The target is the purine-binding chemotaxis protein CheW from Calditrichota.

Target sequence: MAVNNQQPQVKSGSEGDFPEPQHRLSIFELGGKQFGMDISSIREVVPLPGFTPLPNSNEVYLGVFNLRGEIFPIVDISTILGLAPKEVWSDDMVILIEHEEIVIGALVDKIYSMSTYTPSGVKLPREIIPQAILPFVKGVVEKNNQLVYILDAAQLLRHEKILEHYY

Starting minibinder: MDPRRRRARANHRFLLALLRHLSERFRENPLTDEELDRFIDSLAEVFPGPDDLEELEAFRRRFRR

The two are predicted to dock like this:
Amino acid sequence: MAVNNQQPQVKSGSEGDFPEPQHRLSIFELGGKQFGMDISSIREVVPLPGFTPLPNSNEVYLGVFNLRGEIFPIVDISTILGLAPKEVWSDDMVILIEHEEIVIGALVDKIYSMSTYTPSGVKLPREIIPQAILPFVKGVVEKNNQLVYILDAAQLLRHEKILEHYY
Amino acid sequence: MDPRRRRARANHRFLLALLRHLSERFRENPLTDEELDRFIDSLAEVFPGPDDLEELEAFRRRFRR
Repeated sequence: MAVNNQQPQVKSGSEGDFPEPQHRLSIFELGGKQFGMDISSIREVVPLPGFTPLPNSNEVYLGVFNLRGEIFPIVDISTILGLAPKEVWSDDMVILIEHEEIVIGALVDKIYSMSTYTPSGVKLPREIIPQAILPFVKGVVEKNNQLVYILDAAQLLRHEKILEHYY
Repeated sequence: MDPRRRRARANHRFLLALLRHLSERFRENPLTDEELDRFIDSLAEVFPGPDDLEELEAFRRRFRR
């Protein structure tokens, strides 16, 4: 269940003492780039499970798998983001990304430890963000001298090739 | 509603949408009977509900020669 994070805030009585809220971010690597997703959009992360390939499906839907009685697609979002199609490796990870009634298992190269960001740390430098990524991005943060493209799960999961297999 | 029943309904809805999409693809690029049987059998191991199994057998019958 999604948790409403609205809580009463206690002010310290001084402008300098009121910290910005911290948002929690999962960072993953795909196609040589780092992407982030708010953990509120992530149901869970699992090592690549055994899955049933889908013959003659679109290039985005690789297969389906059963996780504790619930069926999820394994999806390669690389081409949606303007990257080359991903090769499947046994040490890949799957991120279950959820928005409303849609859940997909996105296949990724690597997942890093959870990180955080503040709203003031987020930039949207449209001129340097690759055009293929831009429609799906909330903003960009810098972590460990690398750009992290924070993805908007709602926009990503609305992509026609993802929705086509749900509706 | 019972979480197990909700999960079964979600799985079945997903299967129906998946089979509808695959029907279009299979008309354009048919599988051999052997390929179809292997595929349907593997999906039957993933989709556990009895309504799911009925849909999978109907799909097999529709595309098998």

Every structure here is a prediction, and each verdict on binding is computed from the modelled interface rather than measured.

## Step 1: L18G and R25A

Both substitutions are in the binder's first helix, where L18 rests against target L54 and R25 lies along target N56. Predicted affinity falls sharply, and the starting design is kept.

The variant has no reliable modelled placement, so there are no new contacts to read. Glycine removes a hydrophobic side chain and tends to destabilize a helix, while alanine cannot reach as far as arginine. Either could contribute, and this step cannot separate them.

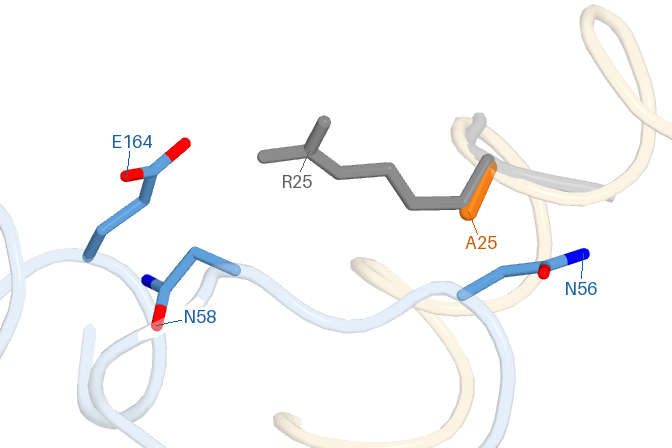
R25A near target N56, N58 and E164, with the variant overlaid on the earlier design's pose, the old side chain in gray, the new one in orange and target residues in blue. Each close-up shows one of several predicted models, with close polar atoms joined by dashes; the description keeps to bonds found in a majority of the models.

## Step 2: R25S and V46M

Binder R25 again starts out against target N56. V46, in the second helix, touches target F65 and I71, and its backbone hydrogen bonds to N66. Together the substitutions are predicted to be harmless, but they bring no gain and are not kept.

S25 hydrogen bonds to the backbone of target N56. M46 contacts target V64, F65, N66 and I71, though the backbone hydrogen bond is gone. Binder F14 picks up target H165, while both it and A17 lose Y166. The gains and losses may simply cancel. Since position 25 can be shortened here, L18G looks the likelier cause of the drop in step 1.

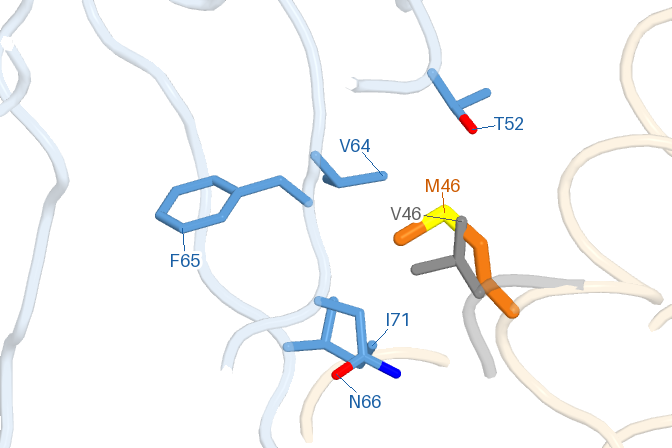
V46M with target T52, V64, F65, N66 and I71.

## Step 3: R7K

R7, early in the binder's first helix, lies against target G69 and E70. With lysine there, predicted affinity is essentially unchanged, and the starting design stays.

K7 remains beside target E70 and hydrogen bonds to the backbone of R68. Both side chains are long and positively charged, so they probably suit the neighborhood of a glutamate about equally well.

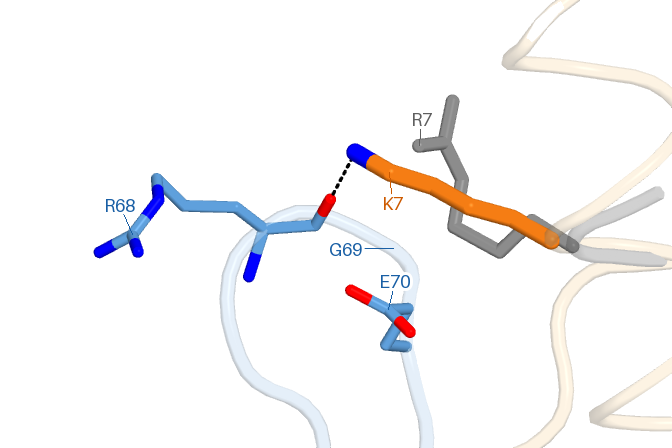
R7K with target R68, G69 and E70.

## Step 4: L43E

Binder L43 sits in the second helix and only grazes target T52 and V64. The glutamate variant is predicted to bind far worse and is dropped.

No dependable bound arrangement emerges. A likely explanation is that the leucine occupies a sheltered, nonpolar space, where a carboxylate would lose its water without finding a partner. Light contact with the target does not mean a position will accept any residue.

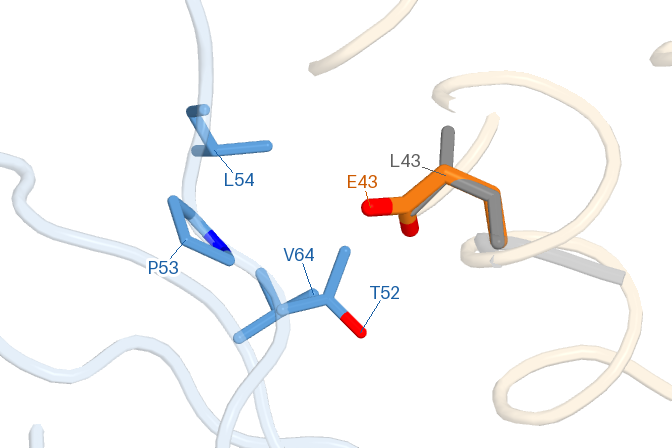
L43E near target T52, P53, L54 and V64, with the variant overlaid on the earlier design's pose.

## Step 5: L43M and P48R

Binder L43 has only its faint contact with target T52 and V64, and P48, in the loop after the second helix, just brushes target N66. Predicted affinity rises. This becomes the best design so far, and both substitutions are carried forward.

M43 reaches target L54, whereas R48 finds no consistent partner. Binder L18 now contacts target H165, and V46 loses its backbone hydrogen bond to N66. Flexible, nonpolar methionine could fit this space without the cost suspected for glutamate. However, replacing a proline can also change the loop, so neither substitution can take the credit alone.

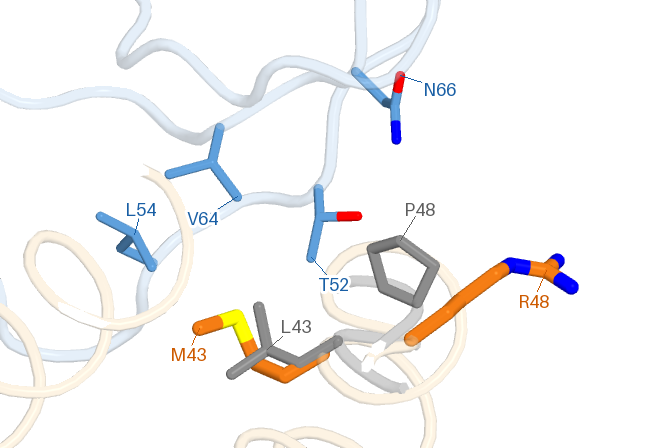
L43M and P48R with target T52, L54, V64 and N66.

## Step 6: A17R and F39L

In the binder's first helix, A17 touches target Y166. In the second, F39 covers target L54 and P55. The pair is predicted to be harmful, so the step 5 design remains the best so far.

R17 extends over target H165 and Y166, while L39 holds only P55. Other binder contacts disappear too: F14 with Y166, R25 with N58 and L31 with P55. Thinner coverage of the target's L54 and P55 loop is a plausible cause, though the arginine could also be involved.

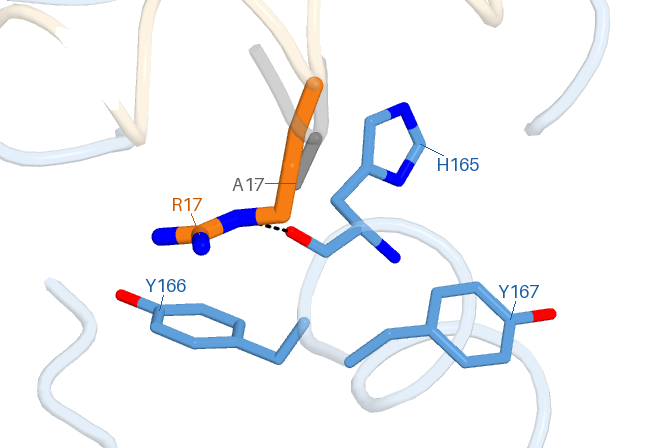
A17R with target H165, Y166 and Y167.

## Step 7: F39L

This time the only substitution is at binder F39, the ring over target L54 and P55. Predicted affinity falls again, and phenylalanine stays.

L39 keeps target P55 but not L54. Binder F26 and L31 also lose P55, and L22 loses S57. The ring seems to support a cluster of binder side chains around this target loop, which the smaller leucine cannot do as well. F39L alone could therefore account for step 6.

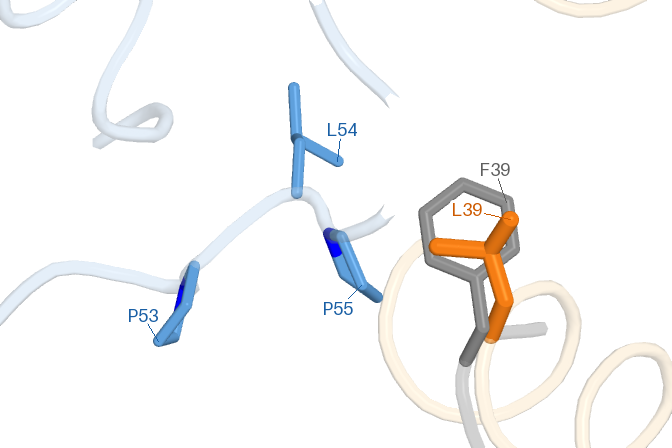
F39L with target P53, L54 and P55.

## Step 8: F47E

F47, in the loop following the binder's second helix, leans on target I71. Glutamate here is predicted to be very harmful and is not adopted.

The modelled binder no longer settles convincingly on the target. Binder N11, F14 and V46 also gather around target I71, so the substitution probably both strips hydrophobic cover from a central patch and puts a charge beside it.

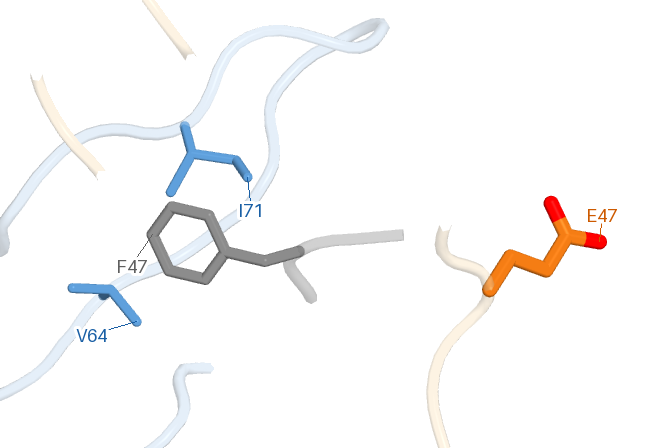
F47E near target V64 and I71, with the variant overlaid on the earlier design's pose.

## Step 9: F14Y

F14 projects from the binder's first helix into a patch formed by target V64, I71, F72, P73 and Y166. The tyrosine version is predicted to bind worse than the best design so far and is set aside.

Y14 keeps those contacts except F72, and its hydroxyl makes no hydrogen bond to the target. Binder L22 loses target S57, while R25 gains a salt bridge with E164 and V46 regains its backbone bond to N66. The contacts alone do not explain the decline, but an unpaired hydroxyl in such a nonpolar site may be costly.

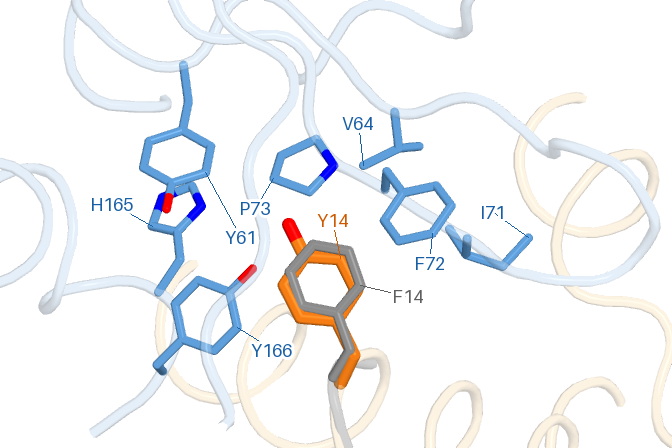
F14Y with target Y61, V64, I71, F72, P73, H165 and Y166.

## Step 10: F26H

Near the end of the binder's first helix, F26 lies over target P55 and N56. Histidine lowers predicted affinity, so F26 is retained.

H26 leaves target P55 and only skims N56. Binder L22 now touches N56 and binder N29 gains a hydrogen bond to it, but these apparently do not compensate. Proline stacks well against aromatic faces, and the smaller, more polar histidine ring is probably a poorer cover.

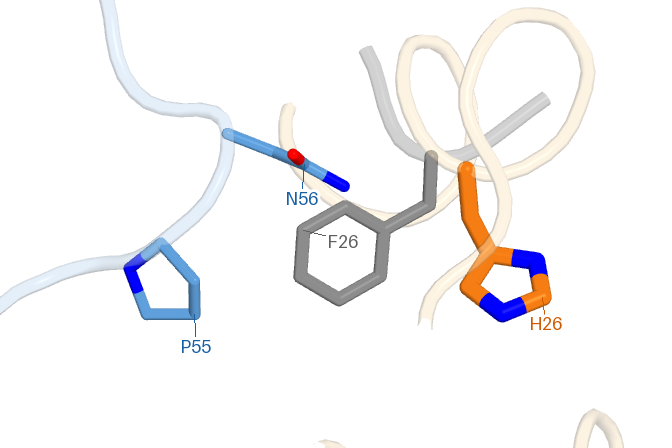
F26H with target P55 and N56.

## Step 11: L18A

In the best design so far, binder L18 contacts target H165 from the middle of the first helix. Predicted affinity falls steeply with alanine, and the leucine stays.

A18 hardly reaches target H165. Binder F14 loses target I71, and H21 loses its hydrogen bond to E164. Because alanine favors helices, missing bulk is a better explanation than an unstable backbone. Leucine appears to fill a space that keeps its neighbors seated, which also fits step 1.

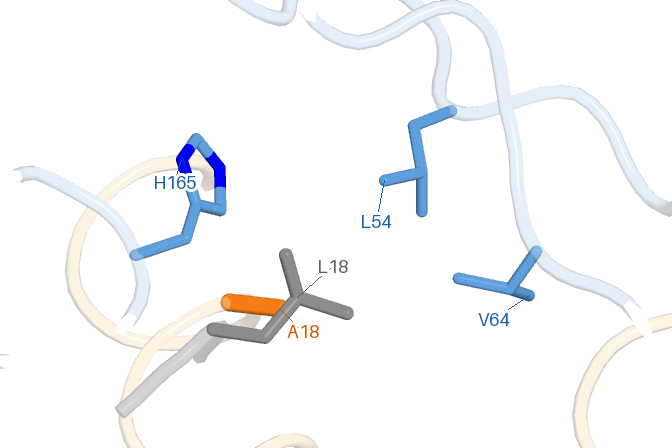
L18A with target L54, V64 and H165.

## Step 12: L22H and F47Y

Binder L22, in the first helix, touches target S57, and loop residue F47 sits on target I71. The combination is predicted to bind worse, and neither substitution is carried forward.

Y47 still contacts target I71, but H22 leaves S57 and makes only glancing contact with P55. Binder F14 loses I71, L18 loses H165, and R25 loses its hydrogen bond to the S57 backbone. These losses run along the first helix, which casts suspicion on the histidine, although the tyrosine cannot be cleared.

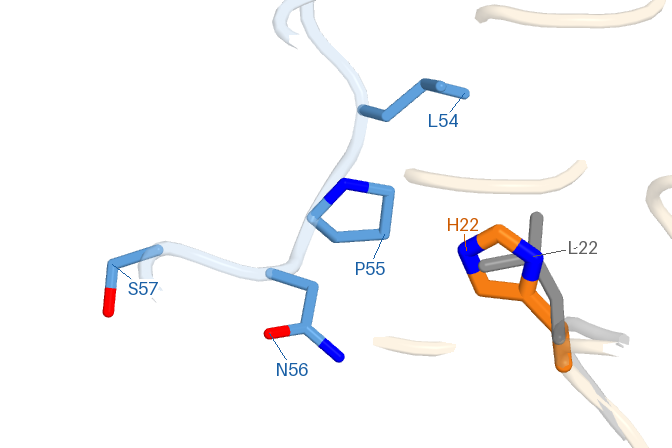
L22H with target L54, P55, N56 and S57.

## Step 13: A17R

Binder A17, which touches target Y166, is now replaced on its own. The substitution is predicted to be harmless, with no real gain, so the best design so far is unchanged.

R17 lies along target H165 and Y166 and hydrogen bonds to the Y166 backbone, while binder F14 loses its own contact with Y166. The position seems to have room for a long side chain, perhaps trading one interaction for another. This supports F39L as the source of the decline in step 6.

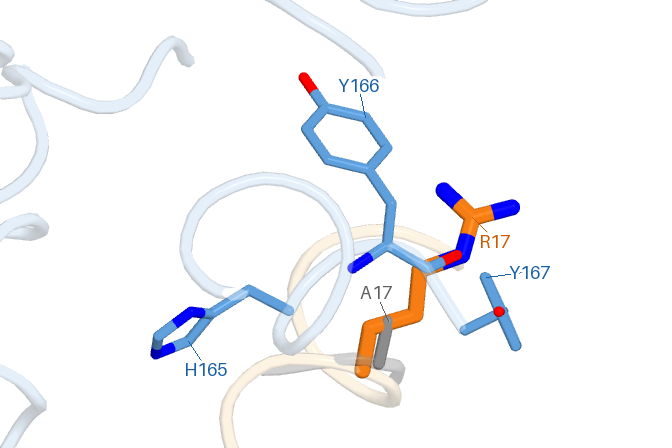
A17R with target H165, Y166 and Y167.

## Step 14: L18E and L31W

Binder L18 meets target H165, and L31, in the loop between the first and second helices, meets target P55. The variant is predicted to bind far worse and is discarded.

E18 touches target L54 and hydrogen bonds to H165, and W31 stays on P55. Binder F14 shifts from I71 toward L54 and H165, and L22 gains P55. Meanwhile, N11 loses its hydrogen bond to the G69 backbone and A17 loses Y166. A charge replacing nonpolar bulk at position 18 may unseat the helix, consistent with the glycine and alanine variants, but the tryptophan's share is unknown.

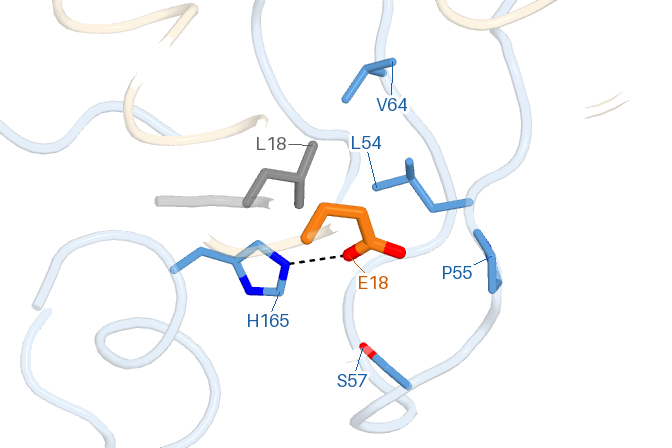
L18E with target L54, P55, S57, V64 and H165.

## Step 15: S42L

S42, in the binder's second helix, makes only marginal contact with target T52. Leucine is predicted to be harmful and is not kept.

L42 has the same marginal contact, so the contacts offer little explanation. The larger side chain may obstruct the helix's approach to the target without adding useful packing.

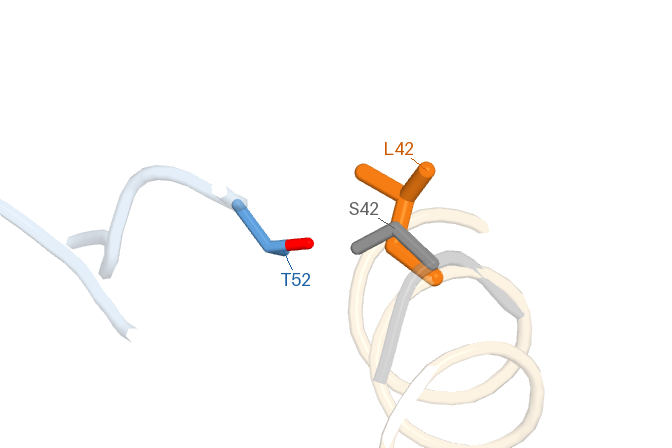
S42L with target T52.

## Step 16: S42G

The same binder serine, just within reach of target T52, becomes glycine. Predicted affinity rises, making this the best design so far.

The backbone of G42 hydrogen bonds to target T52. Binder M43 gains contact with T52, V46 gains V64, and R25 forms a salt bridge with E164. Removing the side chain probably lets the second helix sit closer, enough to outweigh glycine's usual cost in a helix. That would also explain why leucine does worse.

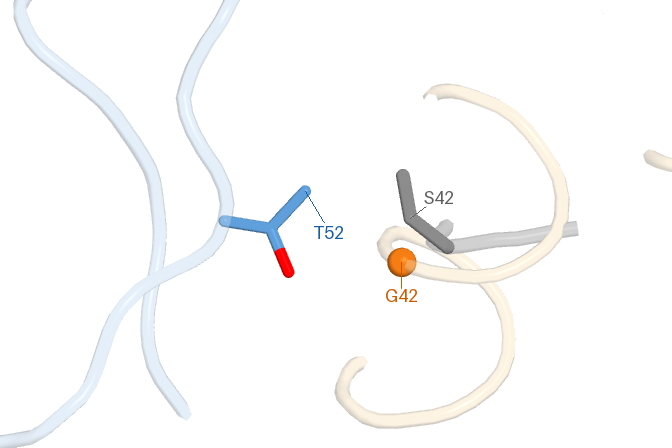
S42G with target T52.

## The resulting design

The best design overall carries S42G, L43M and P48R. It is predicted to bind far better than the starting design, and its interface is modelled with confidence.

Final sequence: MDPRRRRARANHRFLLALLRHLSERFRENPLTDEELDRFIDGMAEVFRGPDDLEELEAFRRRFRR

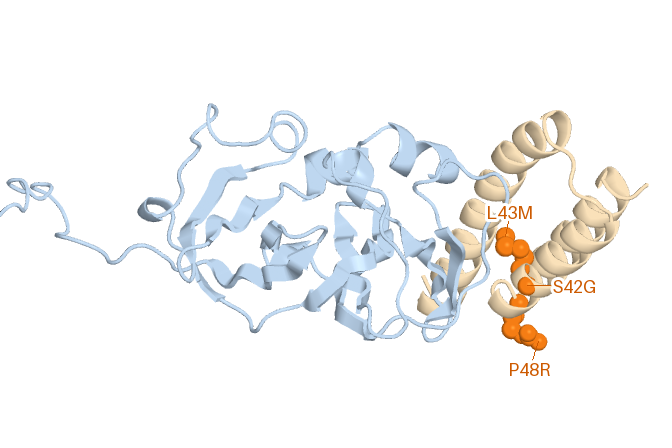
The whole final complex, with the target in pale blue, the binder in pale orange and the side chains that differ from the start as orange spheres.

## What this target wants

The predictions favor a hydrophobic center. Binder F14 fills the patch of target Y61, V64, I71, P73 and Y166, and does better than tyrosine. L18 supplies nonpolar bulk beside target H165, while V46 and F47 cover target I71. Around target P55, the predictions prefer phenylalanine at binder positions 26 and 39, with L31 alongside. Beside target T52 and L54, they favor glycine at position 42 and a nonpolar residue at 43, where methionine helps in combination with R48.

Binder N11, R20, H21, R25 and N29 add hydrogen bonds, largely to the target's backbone, though none is tested alone. There is some freedom at the edges: position 7 accepts lysine and position 17 accepts arginine with little predicted change.

The predictions argue against glutamate at binder positions 43 and 47, and probably at 18. They also disfavor shrinking L18 or F39, making F14 or F26 more polar, and adding bulk at 42. In these models, a new hydrogen bond does not make up for disturbed hydrophobic packing.